# Tuning a nanobody against a Bacillus sporulation protein

The starting design is a 122-residue nanobody with no reliably predicted seat on its target, a sporulation protein from Bacillus sp. HMF5848. Every structure and binding outcome here is computed, not measured.

Target sequence: MMLWNYMSFSKIGTARVDLILPKDTYSPGDIIKGYYFIVGGARKQQVNRIESDFILFNQTEGTKKVIDFTTILTSKMITSAEENTFPFAFKIPFDIPFSSNDVSYYFHTRIAFHKGIESKDQDSIIIV

Starting nanobody: QVQLVESGGGVVQAGGSLRLSCAASGSIEGISRMAWYRQAPGNVRRLVAAIDLADDRTNYEDSVRGRFTISRDNAENTVSLQMNSLKPEDTAIYYCNVIFFGPNSFDLEESWGQGTQVTVSS

Co-folded model of the target and the binder:
Amino acid sequence: MMLWNYMSFSKIGTARVDLILPKDTYSPGDIIKGYYFIVGGARKQQVNRIESDFILFNQTEGTKKVIDFTTILTSKMITSAEENTFPFAFKIPFDIPFSSNDVSYYFHTRIAFHKGIESKDQDSIIIV
Amino acid sequence: QVQLVESGGGVVQAGGSLRLSCAASGSIEGISRMAWYRQAPGNVRRLVAAIDLADDRTNYEDSVRGRFTISRDNAENTVSLQMNSLKPEDTAIYYCNVIFFGPNSFDLEESWGQGTQVTVSS
Repeated sequence: MMLWNYMSFSKIGTARVDLILPKDTYSPGDIIKGYYFIVGGARKQQVNRIESDFILFNQTEGTKKVIDFTTILTSKMITSAEENTFPFAFKIPFDIPFSSNDVSYYFHTRIAFHKGIESKDQDSIIIV
Repeated sequence: QVQLVESGGGVVQAGGSLRLSCAASGSIEGISRMAWYRQAPGNVRRLVAAIDLADDRTNYEDSVRGRFTISRDNAENTVSLQMNSLKPEDTAIYYCNVIFFGPNSFDLEESWGQGTQVTVSS
């Protein structure tokens, strides 16, 4: 069996996204300035959307709520294994509870390509 | 595992109105946000309007603010887009989008409808 036929059947790569934050601890009303780090997958793809949701998880109640979100709309082409960054900015709402044993916060990030291939990332933060 | 059914598209003269509707079914308890996107020929899909289902907070693209209204219908898993003062530039395929918590309770997922054509003629 030819090696490149094996690679054709077995090799499926997806792009990756990682939200990079300057620190993990913030206060209500802070503005977070970070960036998205993206590495292209096996083939050239058009990034359509990068979206992050800021989520409160209440462990005692077993509930989750999206507090707010941010979206970047783009049509940038990313080639195989290409590294790219996009700016991230997010204002933490004033009227949210501090982190506690019962209340935790995280960002859930998705990258959507033109044809619907999606990659995601999660980043916890602490509100003080 | 959320399915979406859009309705209400069609042809209308400039200055007219249309009302789009999107109904969600399946694993609907985890739905966090419903939105309308649109795609004109040769362009990317763009957000038009979104509504957070927990508190009904809305967000609109600047070009439709004041003309379009997203709202929840009496059926809790249905949202509508009332489009008034339509312009030829509003011609596009309109897609319903939902953001929901998947079976892994920490992950957000999304689903899209099939799209409904809106055509605004002079």

Numbering runs sequentially along each chain and follows no antibody scheme. Each trial makes substitutions in the parent, the best nanobody so far.

## Trial 1: L108F

L108 lies in CDR3, the nanobody's third binding loop, and has no partners we can yet assign. The predicted consequence of L108F is weakened binding. The variant cannot be placed reliably either, so contacts offer no explanation.

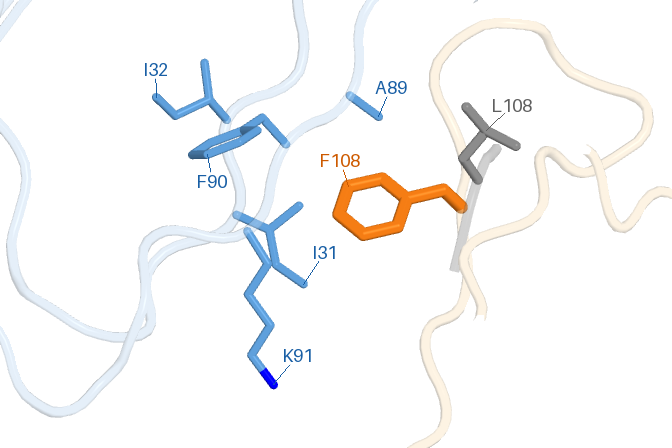
L108F near target I31, I32 and F90, with the old binder laid onto the new pose (old side chain gray, new orange, target residues blue). These views use one predicted model apiece and draw its polar contacts as dashes; a bond that most other predictions lack is treated as absent in the text.

## Trial 2: R33I/F101L

This pair removes a charge from CDR1 and a ring from CDR3, both with unknown partners. Benchmarked against the parent, the variant ranks lower for predicted binding. Its placement remains uncertain, and either substitution could be responsible.

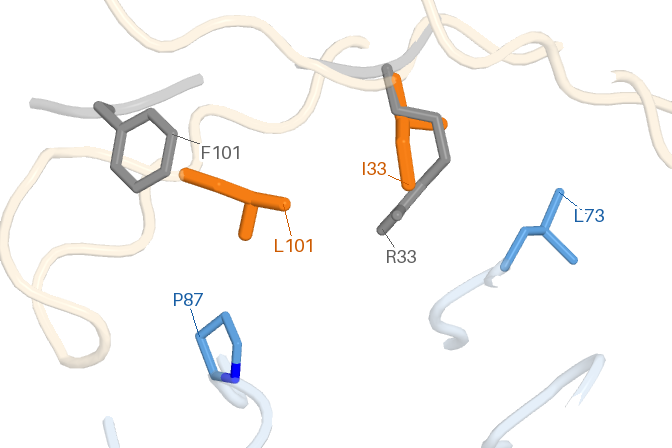
R33I/F101L with target L73 and P87, the old binder overlaid on the new pose.

## Trial 3: R33Y

R33, its contacts still unresolved, now changes alone to tyrosine. In terms of predicted binding, R33Y is a step backward. Arginine may offer something the ring lacks, but there is no dependable pose to show what.

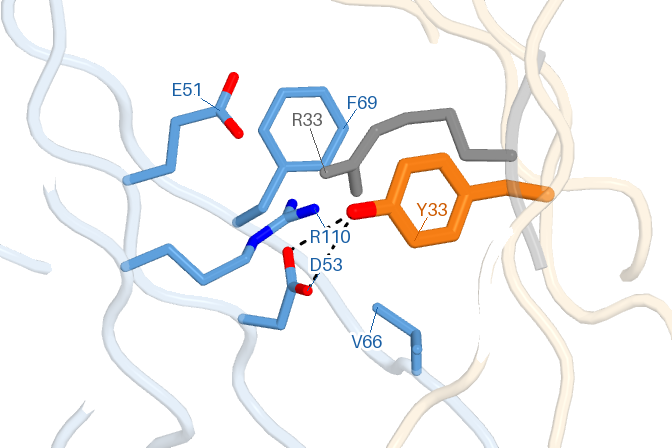
R33Y with target E51, D53, F69 and R110.

## Trial 4: R57K

In CDR2, an arginine with no assignable partners becomes lysine, keeping its positive charge. The computed consequence is strengthened binding, and this variant becomes the parent. The nanobody now has a credible pose, although K57 makes no consistent target contact that would explain the gain.

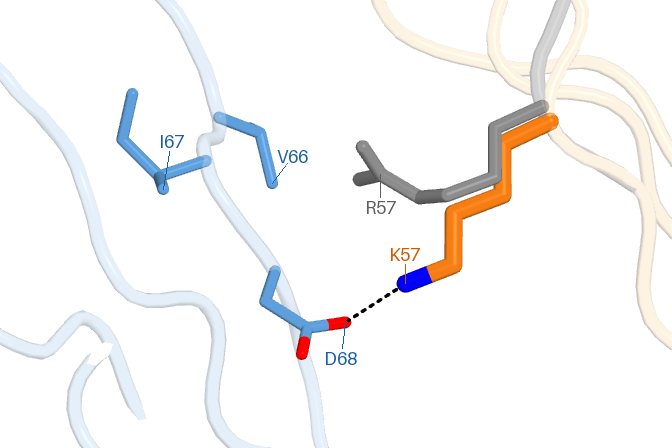
R57K with target V66, I67 and D68.

## Trial 5: D52I/F106L

D52 in CDR2 only grazes target V66. F106 in CDR3 rests against target F57, K64 and Y106, with backbone hydrogen bonds to target Y106 and Q122. Set against the parent, the variant ranks far higher for predicted binding, and both substitutions carry forward.

L106 keeps the same contacts, while I52 nestles against target V66, D68 and F69. Binder S32 and L47 also settle onto target V66 and F69, respectively, and binder Y37 hydrogen-bonds to target E51. Isoleucine plausibly suits this largely hydrophobic patch better than a negative charge near target D68, though the trial does not separate the substitutions.

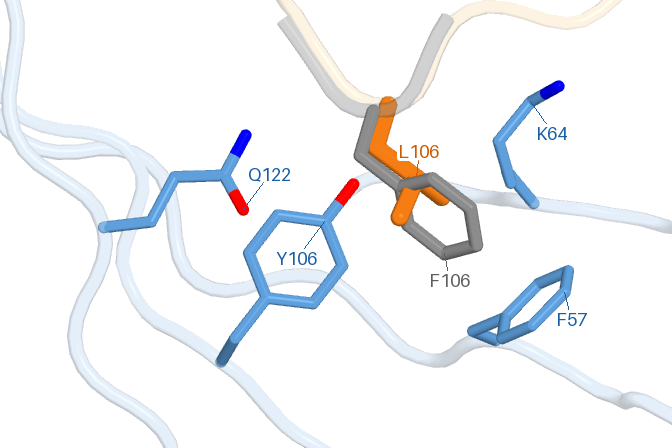
F106L with target F57, K64, Y106 and Q122.

## Trial 6: R33A/F101L/L108S

In the new parent, R33 forms salt bridges with target E51 and D53 and leans on F69, although the target's positive R110 is close. Binder F101 covers target I55, K64 and V66. Binder L108 meets target D53, I55, V66 and H108, with backbone hydrogen bonds to H108 and K120.

For modelled binding, this is a large step backward. The variant no longer has a dependable pose. Losing salt bridges and hydrophobic bulk together probably removes too much support, but each substitution's share is unknown.

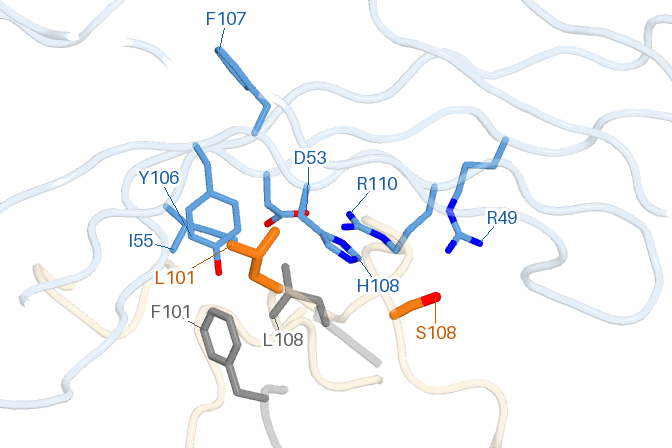
L108S and F101L with target D53, I55, Y106 and H108, the variant laid onto the parent's pose.

## Trial 7: N59G/S105K

N59 in CDR2 lies against target F69, and S105 in CDR3 has a backbone hydrogen bond to target K64. The expected consequence of the pair is weakened binding.

K105 keeps that bond, but G59 loses contact. Binder I52 slips off target V66, and binder L106 loses its packing with target K64 and its bond to Y106. A salt bridge appears between binder D107 and target K120. Glycine's flexibility, or a positive charge beside target K64, may unsettle the fit.

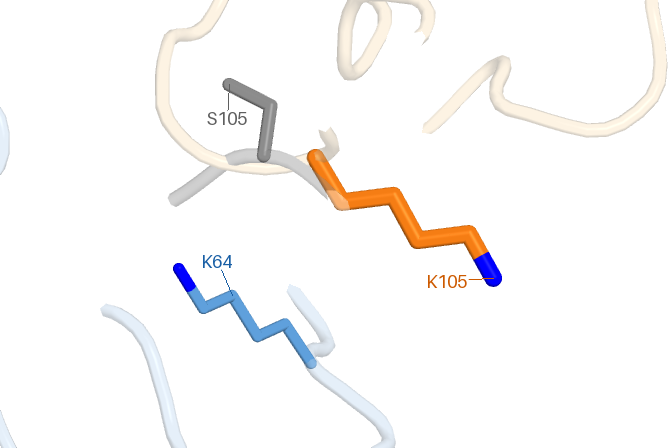
S105K with target K64.

## Trial 8: D107N/E110W

Both acids belong to CDR3. D107 rests on target H108 and hydrogen-bonds to it and Q122. E110 forms a salt bridge with target R49 and touches I117, near the target's similarly charged E51. Compared with the parent, the variant ranks lower for predicted binding.

N107 merely brushes its former partners, and binder L106 stops packing against target Y106. W110 finds target R110, E118 and K120, hydrogen-bonding to E118. The big ring's new contacts apparently do not repay the lost interactions.

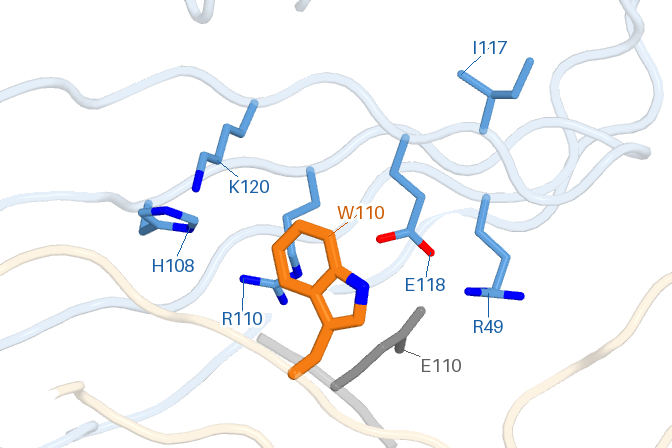
E110W with target R49, R110, E118 and K120.

## Trial 9: S32A/L108Y

S32 in CDR1 touches target V66, while L108 sits among target D53, I55, V66 and H108. In terms of computed binding, the pair is a step back from the parent.

A32 keeps its contact. Y108 lies against target H108, R110 and K120, giving up I55, V66 and the backbone hydrogen bonds, and binder L106 also loses contacts. Tyrosine may be too bulky for leucine's place, which would fit the earlier L108F result.

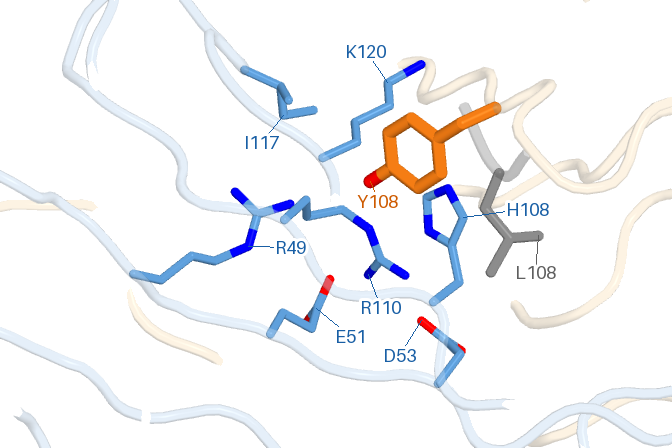
L108Y with target D53, H108, R110 and K120.

## Trial 10: A50G/I52A

Two CDR2 side chains shrink: A50, which touches target F69, and I52, which spans target V66, D68 and F69. The predicted consequence is greatly weakened binding.

Neither replacement holds a lasting contact. The binder's framework lets go too, with Y37, R46 and L47 losing target E51, L73 and F69, respectively. The nonpolar bulk in CDR2 seems to brace a wider stretch of the interface.

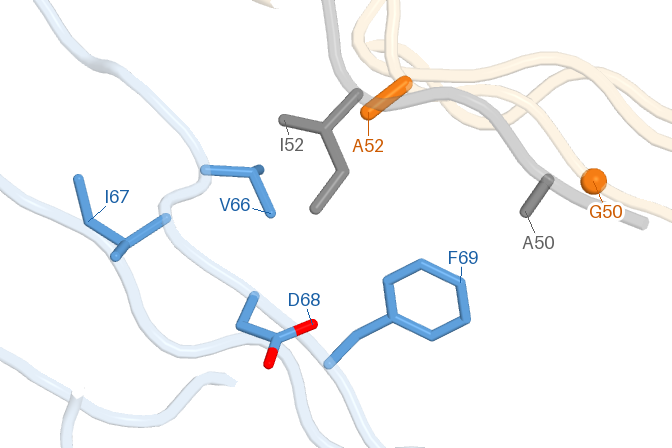
A50G/I52A with target V66, D68 and F69.

## Trial 11: I28T/S32A/I99M

In CDR1, I28 has no regular partner and S32 touches target V66. I99 in CDR3 just skims target E51. Benchmarked against the parent, the variant ranks higher for predicted binding, and all three substitutions are kept.

T28 stays out of contact, A32 remains on target V66, and M99 now lies against target R110. Binder L108 loses its contacts with target H108, while binder E110 no longer sits close to target E51. Flexible methionine packing along an arginine could help, as could reduced charge repulsion, but no single substitution can claim the gain.

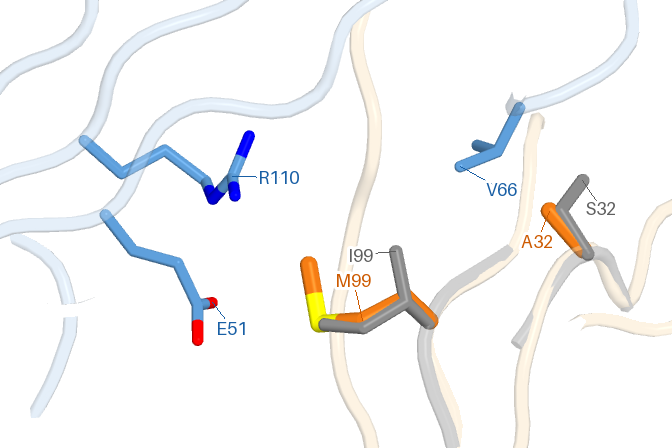
I99M and S32A with target E51, V66 and R110.

## Trial 12: N59A

In this parent, N59 makes only glancing contact with target D68 and F69. For predicted binding, N59A is neither a clear gain nor a loss, so the parent stays. A59 has no persistent partner, suggesting that the asparagine contributes little here.

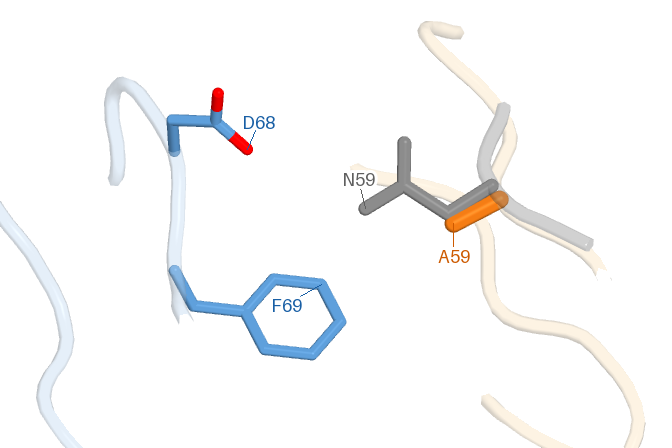
N59A with target D68 and F69.

## Trial 13: F101Y/S105I

F101 covers target I55, K64 and V66, and S105 has its backbone bond to target K64. The modelled consequence of replacing both is weakened binding.

Y101 leaves target I55, picks up K65 and hydrogen-bonds to the backbone of V66. I105 trades its bond for packing against target F57, while binder L106 shifts from target F57 and K64 to Q122. The new contacts seem to displace more useful ones.

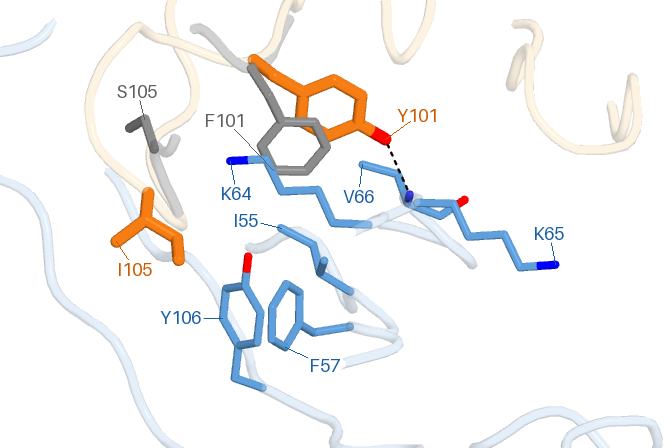
F101Y/S105I with target I55, F57, K64, K65 and V66.

## Trial 14: L106F

L106, which lies against target F57, K64 and Y106, reverts to phenylalanine. The variant ranks about level with the parent for predicted binding, and leucine stays.

F106 keeps those partners and adds a backbone hydrogen bond to target Q122, while binder L108 regains one to target H108. Either hydrophobic side chain seems adequate, which points to D52I as the likelier source of the gain in trial 5.

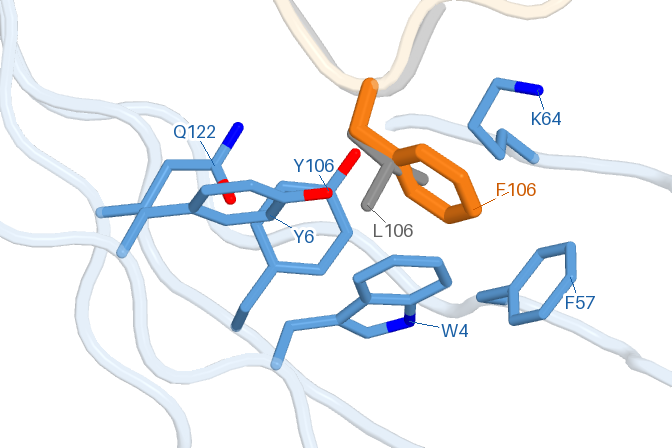
L106F with target F57, K64, Y106 and Q122.

## Trial 15: I52F/D107N

I52 sits against target V66 and F69, while D107 rests on and hydrogen-bonds to target H108. In terms of predicted binding, this pair is a large step backward.

F52 keeps both partners and adds target D68. N107 bonds to target Q122 in place of H108, and binder E110 leaves target I117. The ring may crowd the patch, or the weakened hold on target H108 may matter, as it may have in trial 8. Neither substitution is tested alone.

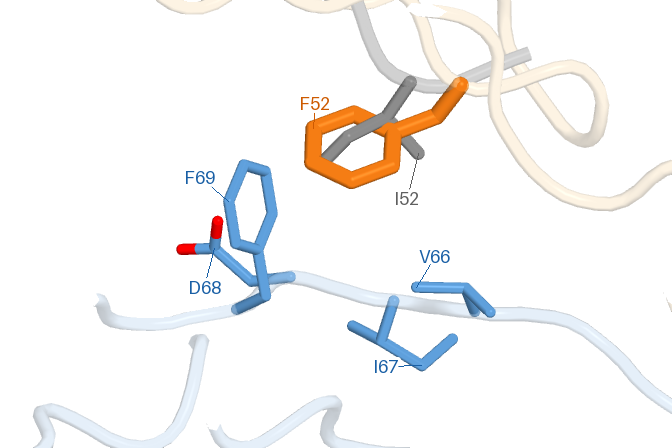
I52F with target V66, D68 and F69.

## The final design

The best design comes from trial 11 and carries I28T/S32A/D52I/R57K/I99M/F106L. It ranks far above the start for predicted binding, with a confidently modelled interface lying mostly across the target's strands.

Final sequence: QVQLVESGGGVVQAGGSLRLSCAASGSTEGIARMAWYRQAPGNVRRLVAAIILADDKTNYEDSVRGRFTISRDNAENTVSLQMNSLKPEDTAIYYCNVMFFGPNSLDLEESWGQGTQVTVSS

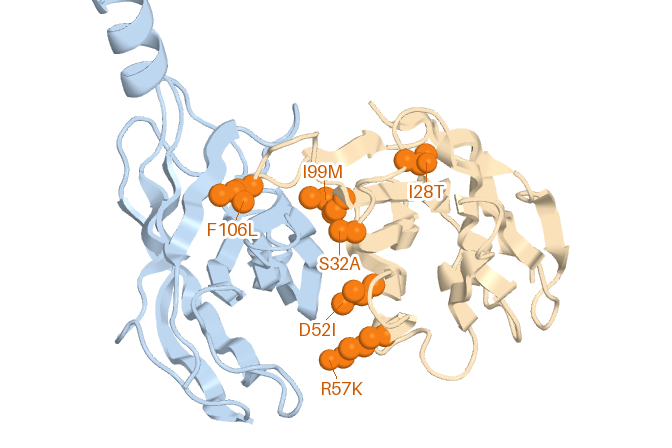
The final complex, with the target pale blue, the binder pale orange and side chains that differ from the start as orange spheres.

## What this target wants

The predictions favor well-fitted hydrophobic cover for target I55, F57, V66 and F69. On the binder, that means isoleucine at 52 alongside A50 and framework L47, phenylalanine at 101, leucine at 108, and either leucine or phenylalanine at 106.

Around that core, the favored design matches charges: binder R33 pairs with target E51 and D53, binder E110 with target R49, and, in the final model, binder K57 with target D68. Binder Y37 and D107 hydrogen-bond to target E51 and H108, respectively, and binder M99 lies against target R110.

The predictions argue against aromatic rings at binder 108, losing the arginine at 33, and shrinking 50 and 52 together. They also disfavor phenylalanine at 52, asparagine at 107, tryptophan at 110, replacing F101 and enlarging S105, though these warnings rest only on combined substitutions.